Engineer: This site on the Mth938-like domain-containing protein from Profftella mixes hydrophobic side chains with charged groups and exposed loop backbone. How does a nanobody cover the greasy parts while satisfying the polar ones?

The target sequence is: MELKKIINTKHQTIVAYTNYGVKFRNGIFYTKSFLVSPEIDPIFWSINKYNFLTKKDFIHISKFNPSVVILGTGNIQHFIHPKLTYILTQKNIGIECMNNQAACRTYNILVSDDIKAMLALILD

The starting nanobody is: QVQLVESGGGLVRTGGSLRLSCAASGSVYGYLRFKWYRQAPGLQREWIATIDNRGNLKYASSVEGRFTGSRENEETVYLYLNNLEPEDTAVYYCEVFVLSSLGSYWGQGTQVTVSS

This is the structural model for those sequences.
Amino acid sequence: MELKKIINTKHQTIVAYTNYGVKFRNGIFYTKSFLVSPEIDPIFWSINKYNFLTKKDFIHISKFNPSVVILGTGNIQHFIHPKLTYILTQKNIGIECMNNQAACRTYNILVSDDIKAMLALILD
Amino acid sequence: QVQLVESGGGLVRTGGSLRLSCAASGSVYGYLRFKWYRQAPGLQREWIATIDNRGNLKYASSVEGRFTGSRENEETVYLYLNNLEPEDTAVYYCEVFVLSSLGSYWGQGTQVTVSS
Repeated sequence: MELKKIINTKHQTIVAYTNYGVKFRNGIFYTKSFLVSPEIDPIFWSINKYNFLTKKDFIHISKFNPSVVILGTGNIQHFIHPKLTYILTQKNIGIECMNNQAACRTYNILVSDDIKAMLALILD
Repeated sequence: QVQLVESGGGLVRTGGSLRLSCAASGSVYGYLRFKWYRQAPGLQREWIATIDNRGNLKYASSVEGRFTGSRENEETVYLYLNNLEPEDTAVYYCEVFVLSSLGSYWGQGTQVTVSS
């Protein structure tokens, strides 16, 4: 039963998080911010600090039409004003902001339970 | 906690139809997706349909074309069972994944019995 869920998105499952980057199960290590979901490989994201986020970033993310966005804002959780994420709420796309370690763990849980989550991870 | 209650099961003749309901309640948010399963006596639980918060529907090949899912609102989903056959006799379960708890929850099931 659970074996199927564990294996479904191997190359997109995160196995290590450090302050310098993220390692995926396929061995690839990313040191720059990225977007990822079960349906796509990590995409470079030019944002390197939470306070550079704009509405345009969330409009872009919404076009992937995920069930939920997990936003990692850095080593600690930072507040993201609802004005920025409003497009997601309008499309009934969930959003949760948290520190990067928690974001990676939450993403893995969601993917293992067949949720089309998007992880948006800001690496400085 | 989340409570899920299935209803709408019953006894029906071959070729008949039923509508099953699954209603979730609880002090939570983010009912991200519902799944329907069934379990016939002596068999393993079988996935039959998924309904997510974006309106997407997926079906197992064994029921595609005969069963239709729908989502009434964030807390309630239906499963329409059409052209029922004796092989569809089973307890039907729903399951929901909830974002705020990062976990899934199951109902106690509703019995569907299809007679010849």

Analyst: Every effect described here rests on a model's assessment of a predicted interface, so structures and outcomes alike are computed, not measured. Numbering runs sequentially along each chain, without an antibody scheme.

Engineer: What do arginine in place of Leu99 and valine in place of Leu102, both in CDR3, do to the binder's affinity?

Analyst: They sharply lower predicted affinity. Leu99 rests against the target's Val68 and Glu96, and Leu102 against its helix at Thr106 and Ile109. The variant has no reliable pose, but adding charge and shortening a side chain plausibly spoil this packing.

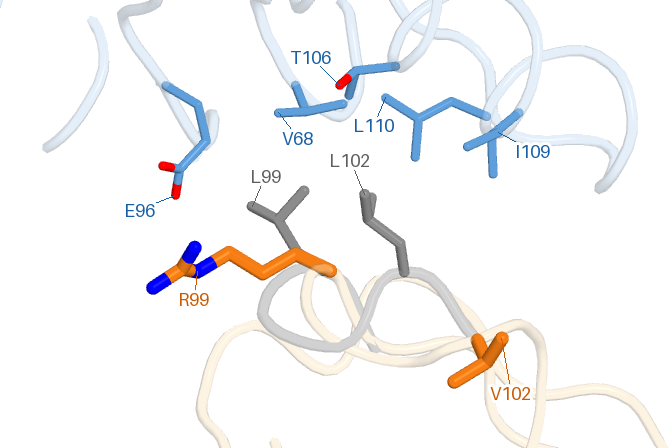
Arg99 and Val102 overlaid on the earlier pose near target Val68, Glu96, Thr106 and Ile109, with old side chains gray, new ones orange and target residues blue. The close-ups each come from a single predicted structure, whose polar contacts are dashed; only those that persist from model to model count as bonds in the text.

Engineer: Were the binder to carry threonine in place of Asp52 and methionine in place of Phe97, how would it fare?

Analyst: Likely far worse than the running best. Asp52 in CDR2 only grazes target Ser67, whereas Phe97 in CDR3 lies against target Leu110, Asp113 and Ile115. Losing the ring is my suspicion, though no dependable pose emerges.

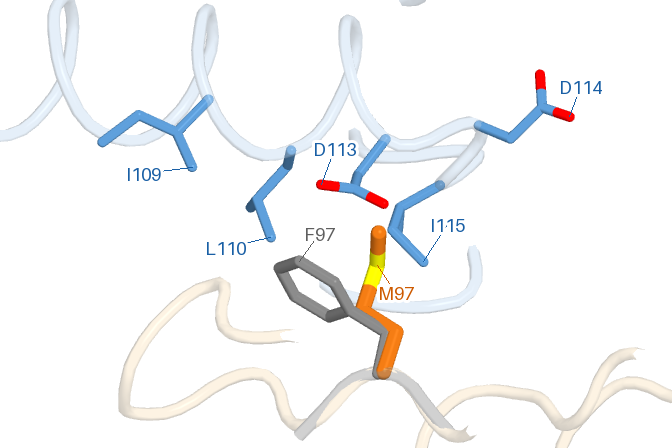
Met97 overlaid on the earlier pose near target Leu110, Asp113 and Ile115.

Engineer: Consider glycine in place of Arg33 in CDR1 and arginine in place of Ser104 in CDR3. Do they raise, lower or preserve binding?

Analyst: They lower predicted binding. Glycine gives up Arg33's salt bridge and hydrogen bond to target Asp113, and its packing against Ile115. Arg104 forms its own bridge to Asp113, apparently too little compensation.

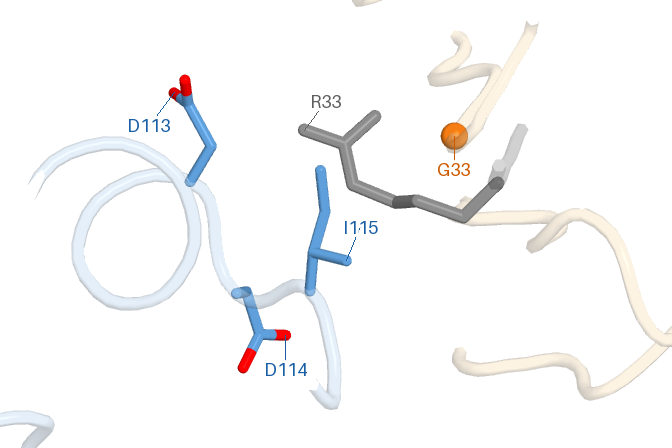
Glycine in place of Arg33, near target Asp113, Asp114 and Ile115.

Engineer: What do aspartate in place of Asn53 and tryptophan in place of Ser104 do to affinity?

Analyst: Modelled affinity falls steeply. Asn53 in CDR2 hydrogen-bonds to target Ser67 and the backbone of Ser67 and Asn92. Aspartate lacks the amide's hydrogen-bond donor, which may matter, but the variant cannot be placed reliably and the bulky tryptophan could contribute.

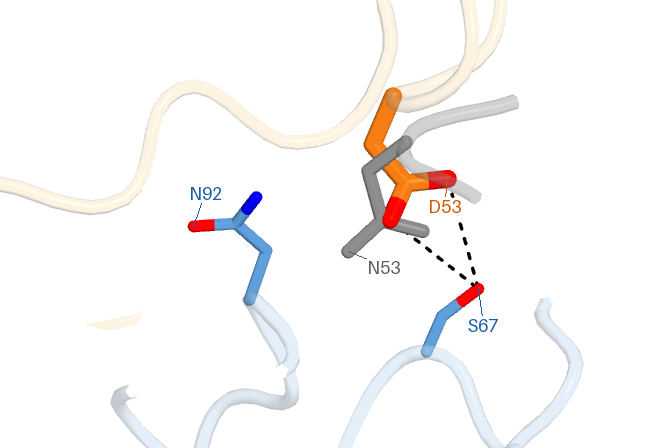
Aspartate in place of Asn53, near target Ser67 and Asn92.

Engineer: How would the binder fare with isoleucine in place of Leu32 and histidine in place of Ser104?

Analyst: Likely on par with the running best, so neither edit is kept. In CDR1, Ile32 retains target Ile115 but loses Val68. His104 hydrogen-bonds to target Asp113 while the binder's Arg33 loses its salt bridge there, so gains and losses may cancel.

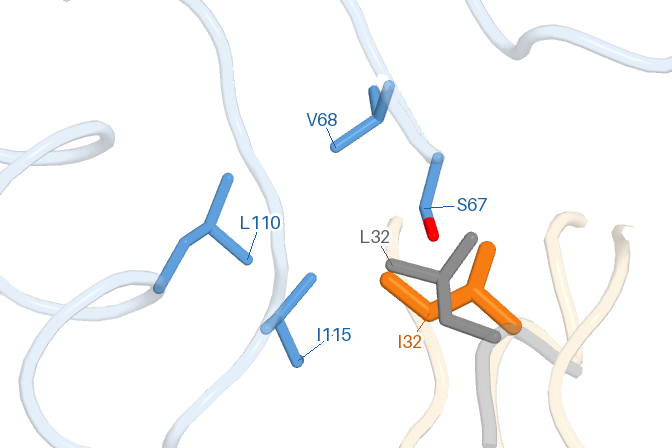
Isoleucine in place of Leu32, near target Val68 and Ile115.

Engineer: Consider arginine in place of Asn56 and threonine in place of Leu57, in CDR2. Does binding rise, fall or hold?

Analyst: It is predicted to rise, and this becomes the running best. Asn56 has no lasting contact, but the longer arginine hydrogen-bonds to target Ser67 and the Asn65 backbone, and lies along Lys116 despite their like charges. The binder's Lys58 also gains a salt bridge to target Asp114. Position 57 stays unengaged, so arginine seems the likelier contributor.

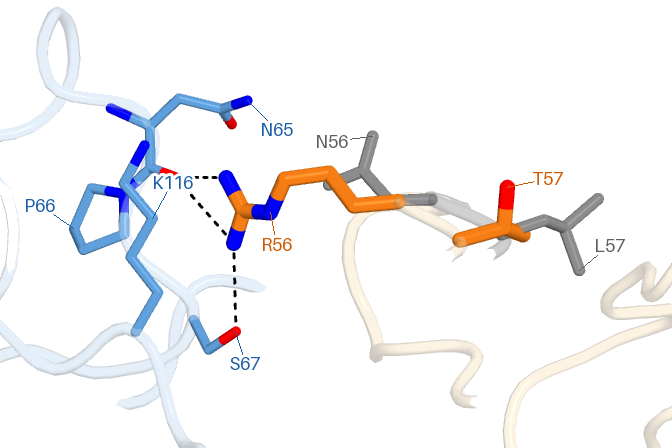
Arg56 and Thr57 replacing asparagine and leucine, with target Asn65, Ser67 and Lys116.

Engineer: What do glutamine in place of Asn53 and tryptophan in place of Arg56 do to affinity?

Analyst: They greatly reduce it in the prediction. Gln53 still reaches the target's Asn92 backbone and Trp56 still leans on its Lys116, but the hydrogen bonds to Ser67 and Asn65 vanish. Packing alone seems a poor substitute.

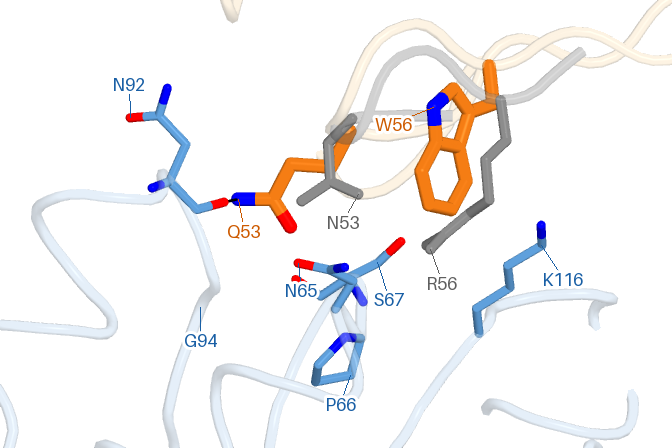
The Gln53 and Trp56 edits near target Asn65, Ser67, Asn92 and Lys116.

Engineer: Were the binder to carry leucine in place of Phe97 and glycine in place of Leu102, how would it fare?

Analyst: Likely much worse. Leu97 only brushes target Ile109 and Leu110, and Gly102 loses target Thr106. The binder shifts, and its Tyr29 leaves target Glu96, suggesting that bulk against the helix steadies the whole pose.

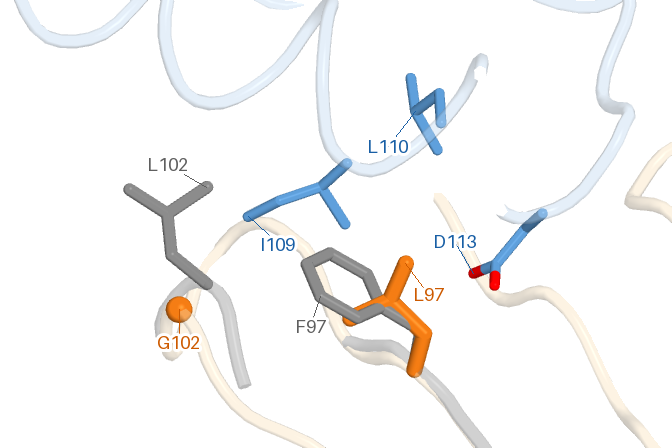
The Leu97 and Gly102 edits near target Ile109, Leu110 and Asp113, with the old binder overlaid on the new pose.

Engineer: Consider tyrosine in place of Phe34 and lysine in place of Ser104. Do they raise, lower or preserve binding?

Analyst: They raise computed binding, and both join the running best. Lys104 packs against target Asp113 and forms a salt bridge where serine has no lasting contact. That may outweigh the bridges that binder Lys35 and Lys58 lose with target Asp114. Position 34 in CDR1 has no stable contact either way, though an indirect effect is possible.

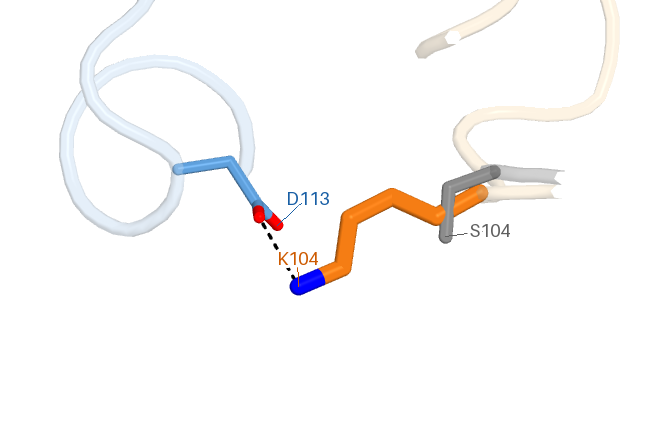
Lysine in place of Ser104, beside target Asp113.

Engineer: What do phenylalanine in place of Tyr29 and proline in place of Asn53 do to affinity?

Analyst: Expected affinity drops heavily, with no trustworthy pose. Phenylalanine lacks the hydroxyl that Tyr29 in CDR1 can offer target Glu96, and proline cannot reproduce Asn53's hydrogen bonds. Either loss could be responsible.

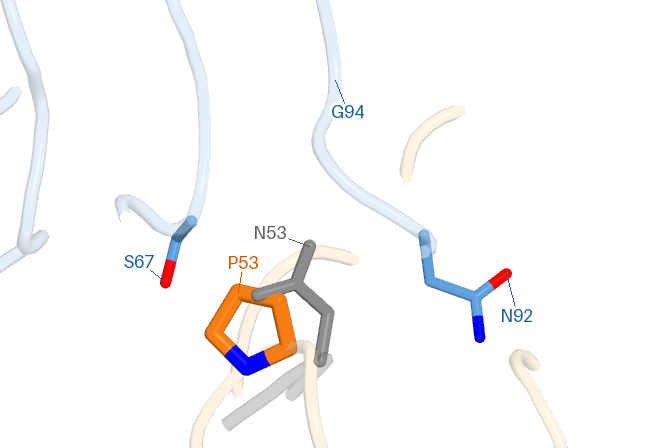
Pro53 overlaid on the earlier pose near target Ser67, Asn92 and Gly94.

Engineer: How would the binder fare with histidine in place of Leu32 and aspartate in place of Arg56?

Analyst: Likely far worse. His32 loses target Val68 and Ile115, Asp56 loses all of arginine's contacts, and the pose moves. Aspartate might look complementary to target Lys116, but reach and hydrogen-bond donation seem to matter more.

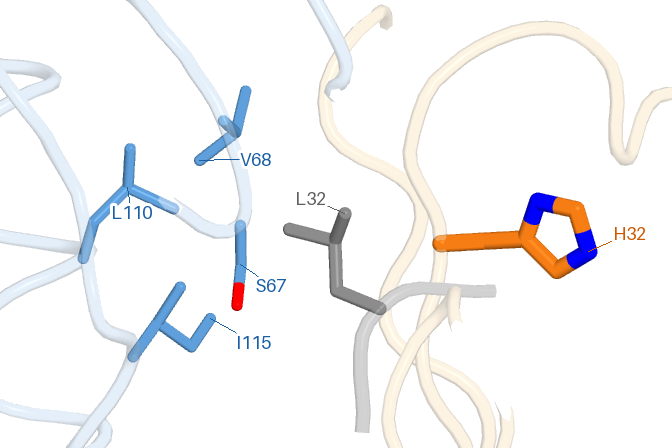
Histidine in place of Leu32, near target Val68 and Ile115.

Engineer: Consider leucine in place of Arg33 and phenylalanine in place of Leu102. Does binding rise, fall or hold?

Analyst: It is predicted to fall a long way. Leucine's side chain cannot hydrogen-bond to the target's Asp113 backbone, and phenylalanine may crowd its Thr106 and Ile109. Without a credible pose, both remain conjecture.

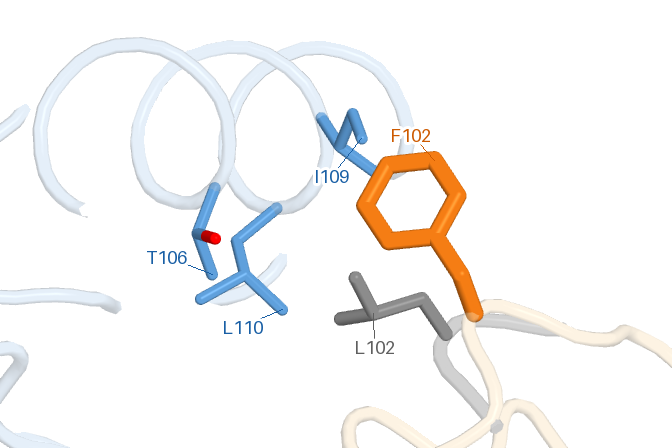
Phe102 overlaid on the earlier pose near target Thr106, Ile109 and Leu110.

Engineer: What do valine in place of Leu102 and histidine in place of Lys104 do to affinity?

Analyst: They lower modelled affinity greatly. Val102 keeps target Ile109 but no longer reaches Thr106, and His104 trades the salt bridge with target Asp113 for a hydrogen bond. Both changes probably loosen the hold on the helix.

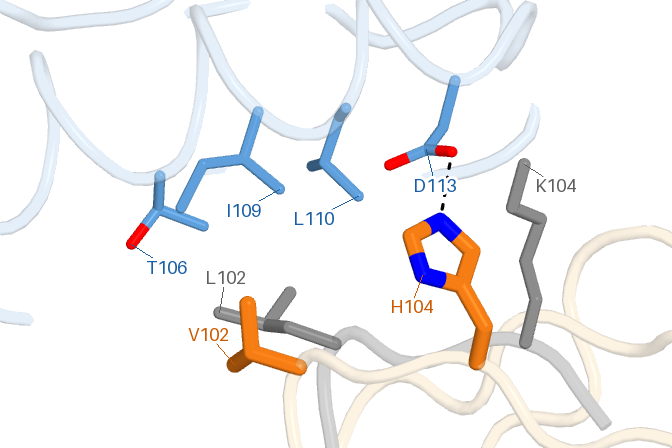
The Val102 and His104 edits near target Thr106, Ile109 and Asp113.

Engineer: Were the binder to carry glutamate in place of Leu32 and arginine in place of Asn53, how would it fare?

Analyst: Likely much worse than the running best. Glu32 loses target Ile115 and sets a charge against nonpolar Val68, which is probably costly. Arg53 still bonds to the target's Asn92 backbone, but neither it nor the binder's Arg56 now hydrogen-bonds to target Ser67.

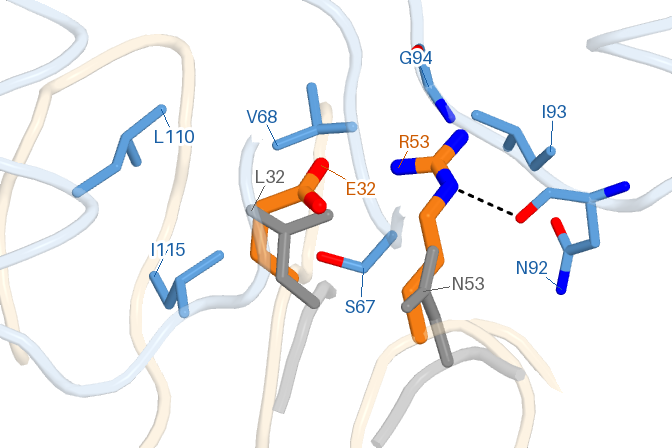
The Arg53 and Glu32 edits near target Ser67, Val68, Asn92 and Ile115.

Engineer: Consider leucine in place of Arg33 and phenylalanine in place of Leu99. Do they raise, lower or preserve binding?

Analyst: They preserve predicted binding, and the running best stays as it is. Leu33 loses the hydrogen bond to target Asp113 but rests against Asp114 and Ile115. Phe99 leaves target Val68, keeps Glu96 and adds Ile70, Thr106 and Leu110. The broader packing may offset the lost bond.

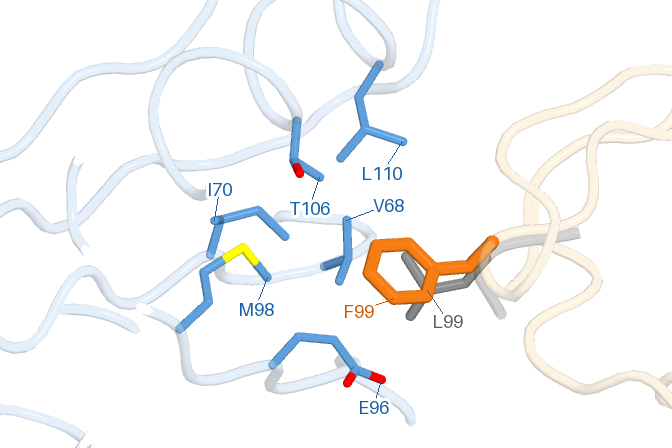
Phenylalanine in place of Leu99, near target Val68, Ile70, Glu96, Thr106 and Leu110.

Engineer: What do proline in place of Arg33 and glutamate in place of Phe97 do to affinity?

Analyst: Computed affinity plunges, and the pose is uncertain. Glutamate would bring negative charge to the target's hydrophobic Leu110 and Ile115, beside its acidic Asp113, while proline may distort CDR1.

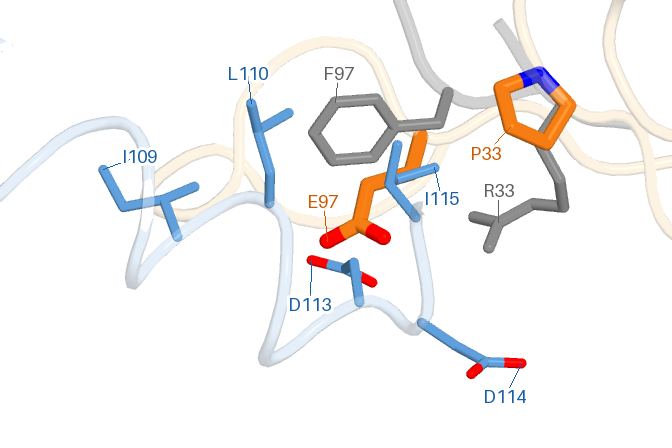
Glu97 and Pro33 overlaid on the earlier pose near target Leu110, Asp113 and Ile115.

Engineer: How would the binder fare with asparagine in place of Asp52 and leucine in place of Arg56?

Analyst: Likely far worse. Position 52 makes only glancing contacts either way. Leu56 merely skims target Asp114 and loses the hydrogen bonds to Asn65 and Ser67. New salt bridges from binder Lys35 to target Asp113 and Asp114 apparently cannot compensate.

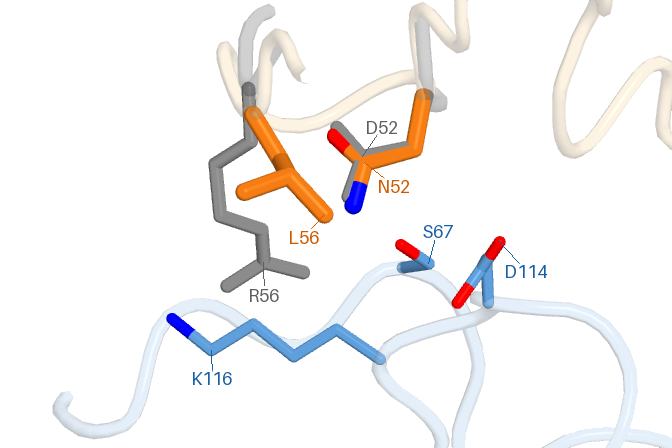
The Leu56 and Asn52 edits near target Ser67, Asp114 and Lys116, with the old binder overlaid on the new pose.

Engineer: Consider glutamine in place of Asn53 and phenylalanine in place of Arg56. Does binding rise, fall or hold?

Analyst: It falls sharply in the prediction. Gln53 touches target Ser67 without hydrogen-bonding to it, and Phe56 finds no stable partner. Glutamine keeps the amide, so its extra length may be a poor fit.

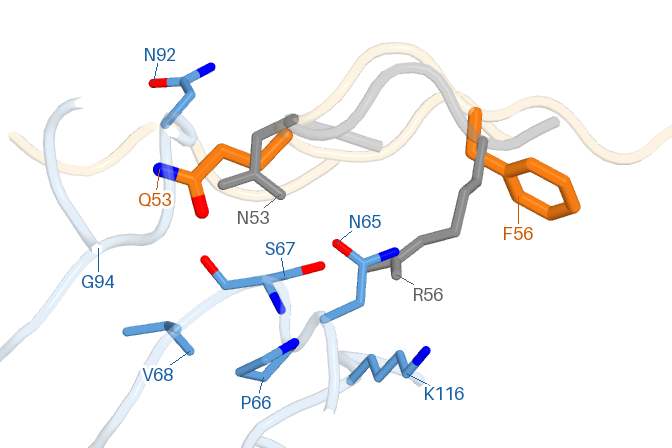
The Gln53 and Phe56 edits near target Asn65, Ser67, Asn92 and Lys116.

Engineer: What do asparagine in place of Arg56 and leucine in place of Thr57 do to affinity?

Analyst: They lower predicted affinity. Restoring the starting residues removes position 56's contacts with target Asn65, Ser67 and Lys116, while position 57 remains unengaged. The Arg56 and Thr57 pair thus appears to help with Tyr34 and Lys104 present too.

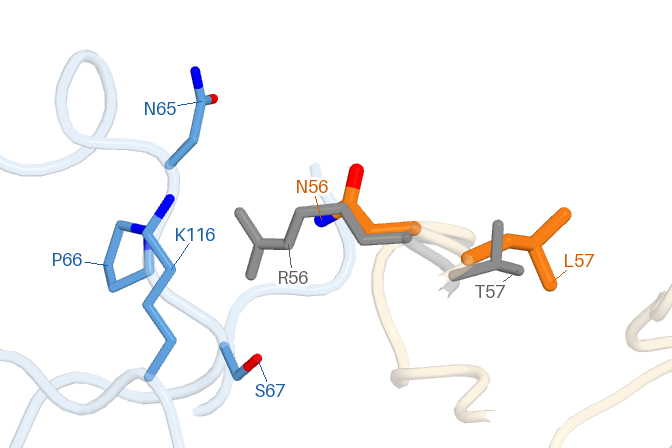
The Asn56 and Leu57 edits, with target Asn65, Ser67 and Lys116.

Engineer: Which design is best overall?

Analyst: The one carrying Tyr34, Arg56, Thr57 and Lys104. It is predicted to bind far better than the start, with a confidently modelled interface. Its sequence is: QVQLVESGGGLVRTGGSLRLSCAASGSVYGYLRYKWYRQAPGLQREWIATIDNRGRTKYASSVEGRFTGSRENEETVYLYLNNLEPEDTAVYYCEVFVLSSLGKYWGQGTQVTVSS

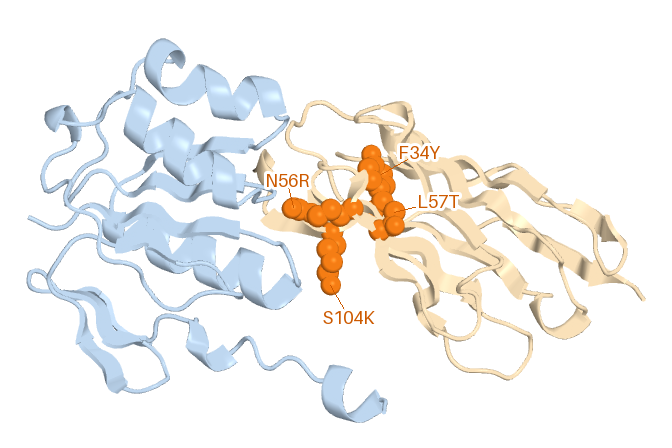
The final complex, with the target pale blue, the binder pale orange and side chains that differ from the start as orange spheres.

Engineer: What does this target want from a binder?

Analyst: The predictions favor a hydrophobic center: binder Leu32 against target Val68 and Ile115, Phe97 against Leu110 and Ile115, Leu99 against Val68, and Leu102 against Thr106 and Ile109. Isoleucine at 32 is tolerated alongside His104, as is phenylalanine at 99 alongside Leu33.

Around that center, they favor polar groups with suitable reach: the binder's short Asn53 amide for target Ser67 and Asn92, its long Arg56 for Asn65 and Ser67, and its positive Lys104 for Asp113. Binder Tyr29, Arg33 and Arg54 add hydrogen bonds to target Glu96, Asp113 and Asn65 respectively.

They disfavor designs that put charge in the center, shrink binder positions 97 or 102, or replace Asn53 or Arg56. Because the edits come in pairs, each single-position preference remains an inference.